This site, on an OmpR/PhoB-type domain-containing protein from Yersiniaceae, mixes aromatic and aliphatic side chains with both acidic and basic ones. A binder has to cover the oily parts while leaving the nearby charges either a partner or access to water.

Target sequence: MENRLFGFLLDEGIQLDIANKRIMRYQAETPESAMYLRIVTLSDIQLRLLLLLLTNKPGDVILKNDIMMNMLSEDGKELLSSNQKLWYLMKVLRKKLSSIGMEEGFISNAYGVGYFVNAHNVSPIFI

Starting antibody Fv: VH: EVKLQESGPGLVAPSQSLSITCTVSGFSSNVNLVNWVRQPPGKGLEWLGMIVNDRSRLYNSALKSRLSISKDNSKSQVFLKMNSLQTDDTARYYCARPNIDGKFVIDAYWGQGTSVTVSS VL: DIELTQSPASLAVSLGQRATISCRASKSLFDEEYNYMFWYQQKPGQPPKLLIYLGSNLYSGVPDRFWGSGSGTDFTLNIHPVEEEDAATYYCQHTLEYQTTFGAGTKLEIK

A model of the two together, with the target as the first chain:
């Protein structure tokens, strides 16, 4: 039986579920209420960006050009639109992470030259 | 209590090579995002380069042919090498390392610098 | 490469008055959401100290009599009221295009 990467356990008890393209977290409204699962769905390209960031060495910066070459090397894309596209994709991804309770600094910006995951927990989950 | 300590040769003859060590203490064993900056006497700051990660370095484009930056994570040290020194390379050489404020990396920690004089 | 032009090269300001230091970039420092402009203070015999990051954000521990303003190509550092300990040289810096460049510096003296 081969081990398959299910996803990642992240900060704040947030989990990435790769197959279903979602981030999720168990939460309770009050101490005595039942736990419920919060789910935020990611698009294909948002998931690819998040996976690229999570599979990079923790704390290591990925330069913007390296992100774009690994992510947006699909046919026919102009280099000029790549920087704007990366910025927008990063903005939306950060907003989704924040909406489920992720700390703002989870994806950090290094001087405008690149990004890195600045996290206490990034643990792969295999099934 | 992050501390940076630059150490270098002090006096170097023209045409020789400069080697300076930045030792980082009180922080992570990872010395990524360390910058090198120099300041000639009575003049302004000049960025030399940055060690970005294990593989990537950025260099001042005007000086790139003479510069090499490397590191030893196990010793928390970053190394600056500069070849073909001339008298106008006389300067105080600093290293700087990041802090994180929110989601941004900033150059919050600077060493005191080490003085290097290039003279025959 | 992006060039930074600081002005004036030096200025003298009376205690309690306002000092304004300009930094102009040869190309916009606005990259989608942020202005990649930084301000440093350096006193004689000391390393530089960060004052302002990303154009207008005050670094922790810096007095709020310092503030940065501007966008794109034109930026200012303001000090009001000026105090004796503000006598120093001030540098702007950008970090775009995989290069970091400092301005030439502005020396602030107290009259």
């Amino acid at each position: 039986m081969e081990n398959r990467l299910f996803g990642f356990l992240l900060d704040e008890g947030i989990q990435l579920d790769i197959a279903n393209k979602r981030i999720m977290r168990y939460q309770a409204e009050t101490p005595e209420s039942a736990m419920y699962l919060r789910i935020v769905t990611l698009s294909d390209i948002q998931l690819r960006l998040l996976l690229l960031l999570l599979t990079n060495k923790p704390g290591d910066v990925i330069l913007k050009n390296d992100i774009m070459m690994n992510m947006l090397s699909e046919d026919g894309k102009e280099l000029l639109s790549s920087n704007q596209k990366l910025w927008y994709l990063m903005k939306v991804l950060r907003k989704k992470l924040s909406s489920i309770g992720m700390e703002e600094g989870f994806i950090s910006n290094a001087y405008g030259v690149g990004y890195f995951v600045n996290a206490h927990n990034v643990s792969p989950i295999f099934i | 209590e992050v501390k940076l300590q630059e150490s270098g040769p002090g006096l170097v003859a023209p045409s020789q090579s400069l080697s300076i060590t930045c030792t980082v203490s009180g922080f992570s064993s990872n010395v990524n995002l360390v910058n090198w900056v120099r300041q000639p006497p009575g003049k302004g700051l000049e960025w030399l380069g940055m060690i970005v990660n294990d593989r990537s370095r950025l260099y001042n484009s005007a000086l790139k042919s003479r510069l090499s930056i490397s590191k030893d994570n196990s010793k928390s040290q970053v190394f600056l090498k500069m070849n073909s020194l001339q008298t106008d390379d006389t300067a105080r050489y600093y290293c700087a390392r990041p802090n994180i404020d929110g989601k941004f990396v900033i150059d919050a920690y600077w060493g005191q610098g080490t003085s290097v004089t290039v003279s025959s | 490469d992006i060039e930074l032009t600081q002005s004036p090269a030096s200025l003298a300001v009376s205690l309690g008055q306002r000092a304004t230091i300009s930094c102009r970039a040869s190309k916009s420092l606005f990259d989608e959401e942020y202005n990649y402009m930084f301000w440093y203070q350096q006193k004689p015999g000391q390393p530089p100290k960060l004052l302002i990051y990303l154009g207008s954000n005050l670094y922790s521990g810096v007095p709020d009599r310092f503030w940065g303003s501007g966008s794109g190509t034109d930026f200012t550092l303001n000090i009001h009221p000026v105090e004796e300990e503000d006598a120093a040289t001030y540098y702007c810096q950008h970090t775009l295009e995989y290069q970091t460049t400092f301005g030439a510096g502005t020396k602030l003296e107290i009259k």

Residues are numbered sequentially along each chain, not by an antibody scheme. Every structure and outcome here is computed, with nothing measured in a lab. Each candidate is built on the best design so far, called the parent, and compared with it.

## Candidate 1

Are heavy-chain Ser56Leu and light-chain Thr95Asn together likely to hurt the interaction?

Result: Yes, predicted binding worsens, and the parent stays. In the parent, Ser56 of CDR-H2 grazes target Leu63, and Thr95 of CDR-L3 rests against target Tyr111. The variant cannot be placed reliably on the target, so its contacts offer no explanation and neither mutation can be singled out.

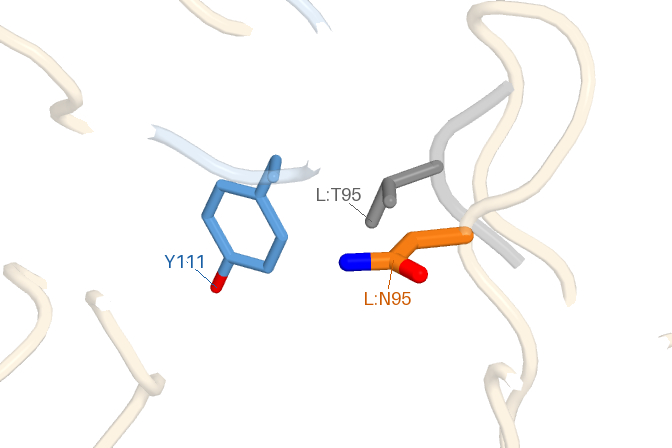
Light-chain Thr95Asn beside target Tyr111, with the old side chain gray, the new one orange and the target blue. Dashes in these pictures mark polar contacts in a single prediction; the text counts only contacts that most of the models share.

## Candidate 2

How should light-chain Tyr36Gln rank against the parent?

Result: About level in predicted binding, so it is not kept. The CDR-L1 tyrosine lies against target Tyr111 and Gly112, whereas glutamine finds no lasting partner. Nearby, light-chain Glu32 gains a salt bridge to target Lys64 and a hydrogen bond to target Tyr115, and light-chain Glu33 pairs with target Lys91. These polar gains may offset the lost ring.

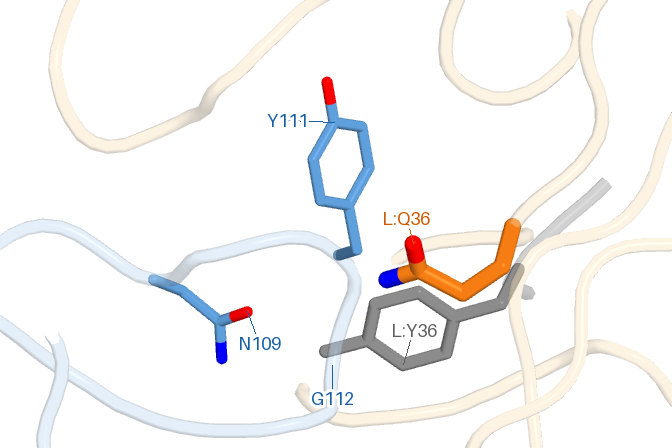
Light-chain Tyr36Gln with target Asn109, Tyr111 and Gly112.

## Candidate 3

True or false: heavy-chain Ser56Gly with light-chain Tyr98Val weakens predicted binding?

Result: False; it barely shifts, and the parent stays. Glycine gives up a marginal contact with target Leu63, and in CDR-L3 the smaller valine only brushes target Val113, where tyrosine sits snugly. Light-chain Thr95 gains a backbone hydrogen bond with target Gly112, which may compensate.

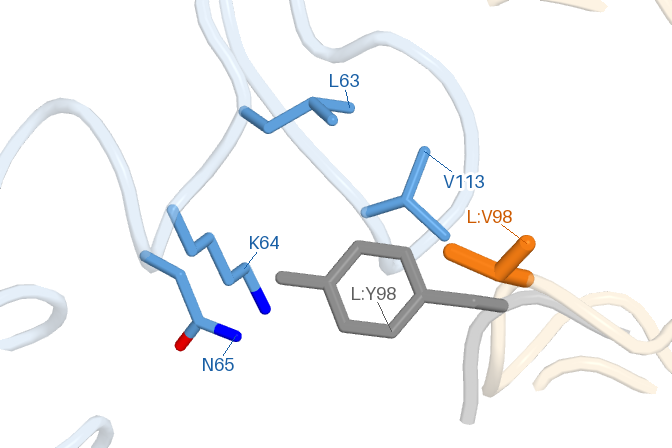
Light-chain Tyr98Val with target Leu63, Lys64, Asn65 and Val113.

## Candidate 4

How does light-chain Leu96Val look for binding?

Result: Promising: predicted binding improves, and the mutation is carried forward. Neither side chain at this CDR-L3 position holds a contact with the target, and heavy-chain Val105 stops packing against target Asn109. The contacts do not explain the gain.

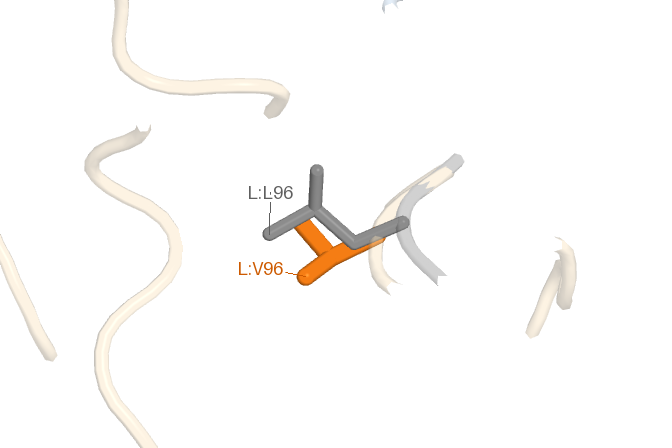
Light-chain Leu96Val, with no target residue near enough to draw.

## Candidate 5

Were the binder to carry heavy-chain Asp107Glu, how would it fare?

Result: Likely on par with the parent, which stays. The CDR-H3 aspartate sits against target Tyr111 and hydrogen-bonds to it. Glutamate keeps the charge but is one carbon longer and only skims that tyrosine, suggesting that this hydrogen bond contributes little.

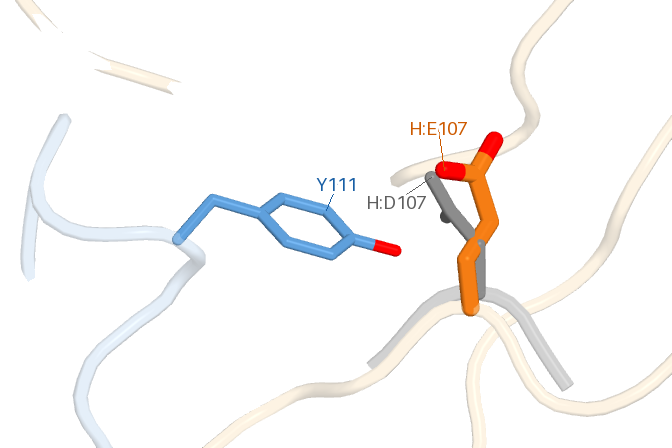
Heavy-chain Asp107Glu beside target Tyr111.

## Candidate 6

What is the predicted effect of light-chain Thr100Phe on binding?

Result: Positive. The mutation joins the parent. Threonine at this CDR-L3 position makes no consistent contact, while phenylalanine reaches target Tyr111 and Val113. The larger, nonpolar ring probably helps by shielding these hydrophobic surfaces from water.

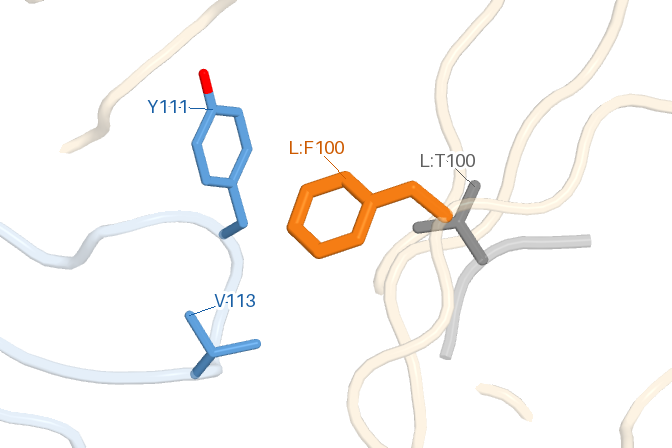
Light-chain Thr100Phe with target Tyr111 and Val113.

## Candidate 7

Is heavy-chain Lys103Tyr with light-chain Phe100Thr likely to harm the interaction?

Result: Yes, predicted binding is far worse, and both are discarded. In CDR-H3, tyrosine keeps lysine's contact with target Glu104 and its backbone hydrogen bond with target Asn109, and it leans on target Arg94 without lysine's like charge. Returning to light-chain Thr100, however, removes the ring from target Tyr111 and Val113. That loss probably contributes, given candidate 6, but the tyrosine's own effect is not isolated.

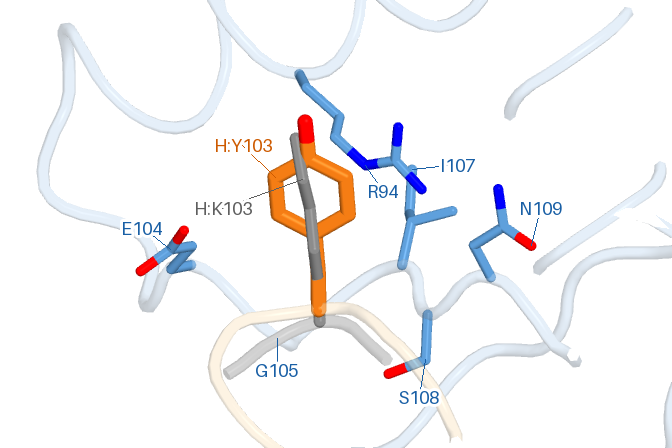
Heavy-chain Lys103Tyr among target residues including Arg94, Glu104 and Asn109.

## Candidate 8

Where should a variant with heavy-chain Asn53Ser and Ser56Asp rank?

Result: Above the parent in predicted binding, so both CDR-H2 mutations are kept. Position 53 trades a hydrogen bond to the backbone of target Val61 for contact with target Asp60. The new aspartate settles against target Leu63, which heavy-chain Val52 releases, but lies near the like charge of target Asp66. Salt bridges form from heavy-chain Asp54 to target Lys57 and from heavy-chain Arg55 to target Asp66. These may outweigh the repulsion, though neither mutation can be credited alone.

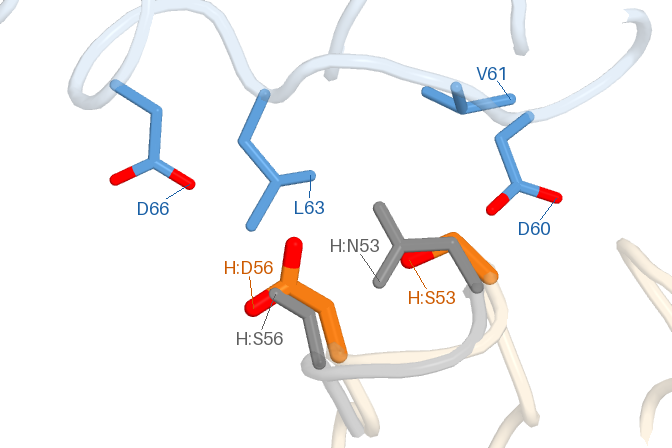
Heavy-chain Asn53Ser and Ser56Asp with target Asp60, Val61, Leu63 and Asp66.

## Candidate 9

True or false: heavy-chain Ser53Met is expected to make a weaker binder?

Result: True, it is predicted to be much weaker, and serine stays. Methionine still touches target Asp60, but the salt bridge between heavy-chain Arg55 and target Asp66 disappears. A long, nonpolar side chain beside a carboxylate may unsettle a loop that accommodates the smaller, polar serine or asparagine.

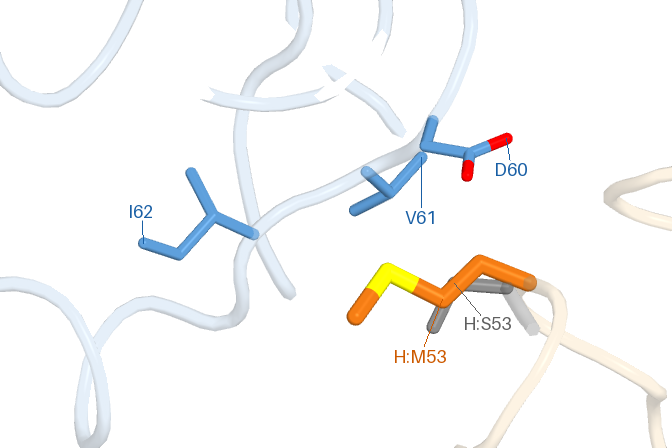
Heavy-chain Ser53Met with target Asp60, Val61 and Ile62.

## Candidate 10

What is the binding outlook for heavy-chain Val105Arg?

Result: Poor; modelled binding deteriorates, and valine stays. This CDR-H3 valine nestles against target Ala110, Tyr111 and Phe116 and shares a backbone hydrogen bond with target Asn109. Arginine keeps none of this. Hydrogen bonds from heavy-chain Lys103 to target Asn109 and from heavy-chain Asp107 to target Tyr111 also vanish. The long, charged side chain seems to fit this hydrophobic patch badly, disturbing its neighbours too.

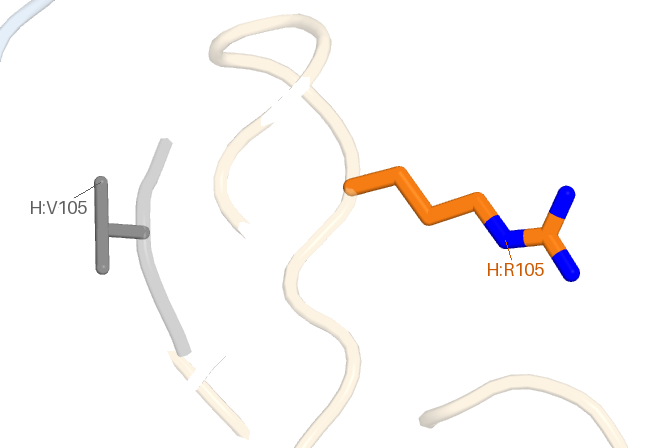
Heavy-chain Val105Arg, with the old binder laid onto the new pose and no target residue near enough to draw.

## Candidate 11

With light-chain Thr95Leu, how would the binder fare against the target?

Result: Likely worse than the parent, which is retained. Threonine both touches target Tyr111 and hydrogen-bonds to its backbone. Leucine preserves the touch but has no hydroxyl, and the bond is lost, as is the contact of heavy-chain Ser53 with target Asp60. New contacts, including heavy-chain Leu33 against target Tyr111, apparently fail to compensate.

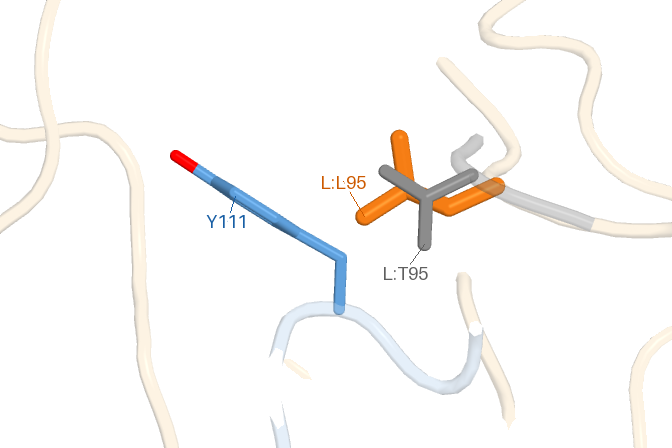
Light-chain Thr95Leu beside target Tyr111.

## Candidate 12

What effect are heavy-chain Leu33Ile and Asp107Met predicted to have on binding?

Result: Positive. Both are carried forward. In CDR-H1, isoleucine keeps leucine's contact with target Val61 but exchanges target Ala110 and Phe116 for Val113. Methionine abandons the aspartate's hold on target Tyr111 and finds no replacement.

The binder also shifts on the target. Heavy-chain Asn30 and Val31 meet target Asn118 and Phe116 respectively, and heavy-chain Asn32 forms a backbone hydrogen bond with target Gly59. Heavy-chain Lys103 leaves the like charge of target Arg94, while heavy-chain Met50 and Ile100 lose target Tyr111 and Phe116 respectively. The benefit may come from this reseating, with each mutation's share unknown.

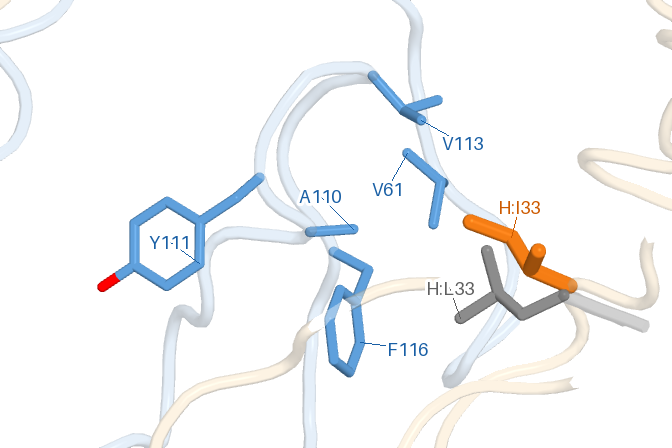
Heavy-chain Leu33Ile with target Val61, Ala110, Tyr111, Val113 and Phe116.

## Candidate 13

Would heavy-chain Ser29Asp with light-chain Tyr98Asp be expected to hurt the interaction?

Result: Yes, predicted binding falls, and neither is kept. Position 29 of CDR-H1 has no stable contact in either form. Light-chain Tyr98 now lies against target Leu63, Asn65 and Val113 and hydrogen-bonds to the backbone of target Lys64 and Asn65; the short aspartate loses all of this. CDR-H1 also sheds packing against target Asn118, Gly59 and Val113. Either set of losses could account for the decline.

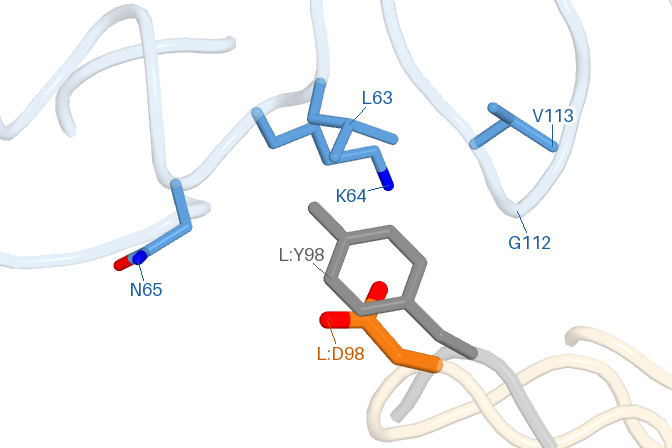
Light-chain Tyr98Asp with target Leu63, Lys64, Asn65, Gly112 and Val113.

## Candidate 14

How should heavy-chain Lys103Arg with light-chain Tyr98Asp rank against the parent?

Result: Roughly level in predicted binding, so the parent stays. Arginine lies against target Tyr111 as lysine does, while the aspartate only grazes target Asn65. Losing the light-chain tyrosine is therefore not always costly. Arginine may compensate here, or heavy-chain Ser29Asp may do the damage in candidate 13; the contacts do not settle it.

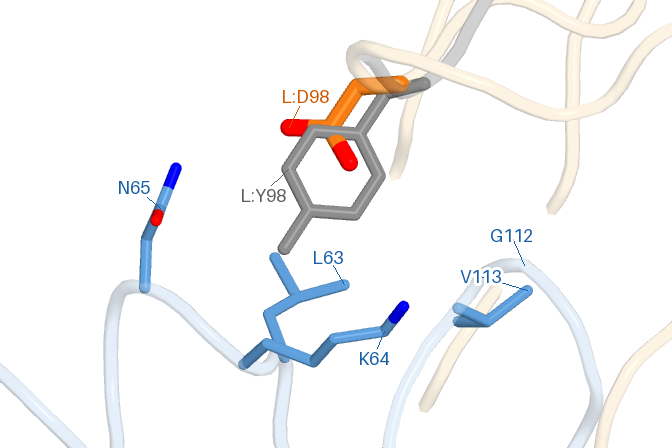
Light-chain Tyr98Asp in this candidate, with target Leu63, Lys64, Asn65, Gly112 and Val113.

## Candidate 15

True or false: light-chain Glu32Thr and Tyr98Val together weaken predicted binding?

Result: True, by a wide margin, and the parent stays. The CDR-L1 glutamate forms a salt bridge with target Lys64, touches target Asn83 and Trp87, and has a backbone hydrogen bond to target Gln84. Threonine retains only the tryptophan contact. Valine loses the tyrosine's whole network, and light-chain Phe100 parts from target Gly112, although light-chain Glu33 gains a hydrogen bond to target Trp87. The missing salt bridge is a plausible cause, but candidate 3 tolerates Tyr98Val in an earlier pose, so the blame cannot be divided.

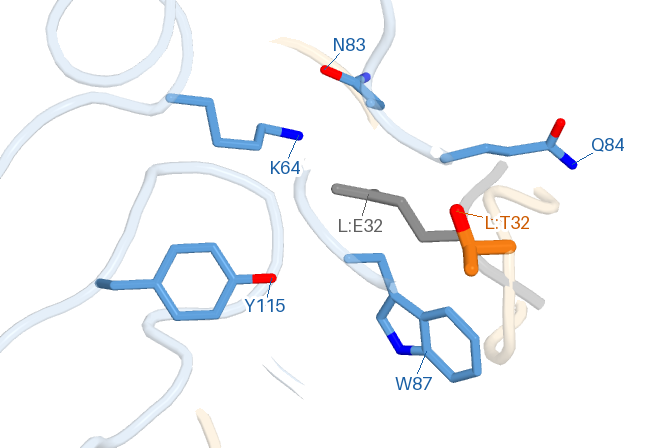
Light-chain Glu32Thr with target Lys64, Asn83, Gln84, Trp87 and Tyr115.

## What this target wants

The best design is candidate 12, predicted to bind far better than the start, with a confidently modelled interface. It carries heavy-chain Leu33Ile, Asn53Ser, Ser56Asp and Asp107Met, plus light-chain Leu96Val and Thr100Phe.

Final sequence: VH: EVKLQESGPGLVAPSQSLSITCTVSGFSSNVNIVNWVRQPPGKGLEWLGMIVSDRDRLYNSALKSRLSISKDNSKSQVFLKMNSLQTDDTARYYCARPNIDGKFVIMAYWGQGTSVTVSS VL: DIELTQSPASLAVSLGQRATISCRASKSLFDEEYNYMFWYQQKPGQPPKLLIYLGSNLYSGVPDRFWGSGSGTDFTLNIHPVEEEDAATYYCQHTVEYQFTFGAGTKLEIK

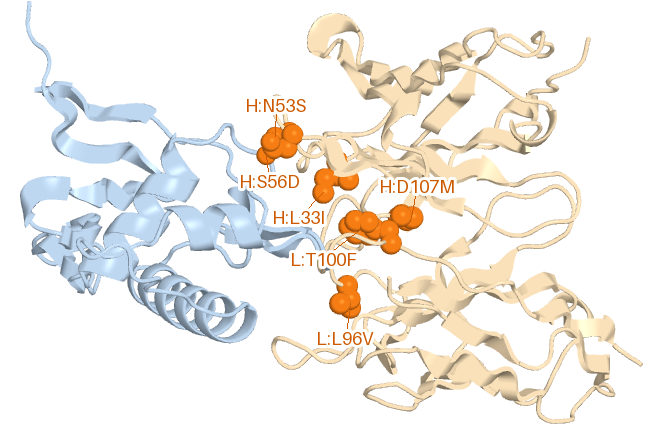
The final complex, with the target pale blue, the binder pale orange and the side chains that differ from the start as orange spheres.

The predictions favor hydrophobic cover over target Val61, Leu63, Ala110, Tyr111, Val113 and Phe116. Light-chain Phe100 is the clearest example, since its gain is isolated. Heavy-chain Val31, Ile33, Val52, Phe104 and Ile106 also cover this surface in the final model. Light-chain Val96 is favored without a direct contact, and heavy-chain position 107 does not appear to need its hydrogen bond.

Around that patch, the predictions favor polar partners: a small polar residue at heavy-chain position 53 beside target Asp60, and acids facing the target's lysines, with heavy-chain Asp54 at target Lys57 and light-chain Glu32 at target Lys64. Threonine is preferred at light-chain position 95. Light-chain Tyr98 supplies both packing and hydrogen bonds, though the evidence that it is needed is mixed.

The predictions argue against methionine at heavy-chain position 53, leucine at light-chain position 95, and replacing light-chain Glu32 and Tyr98 together. They also disfavor arginine at heavy-chain position 105, at least in the pose where that position faces the hydrophobic patch.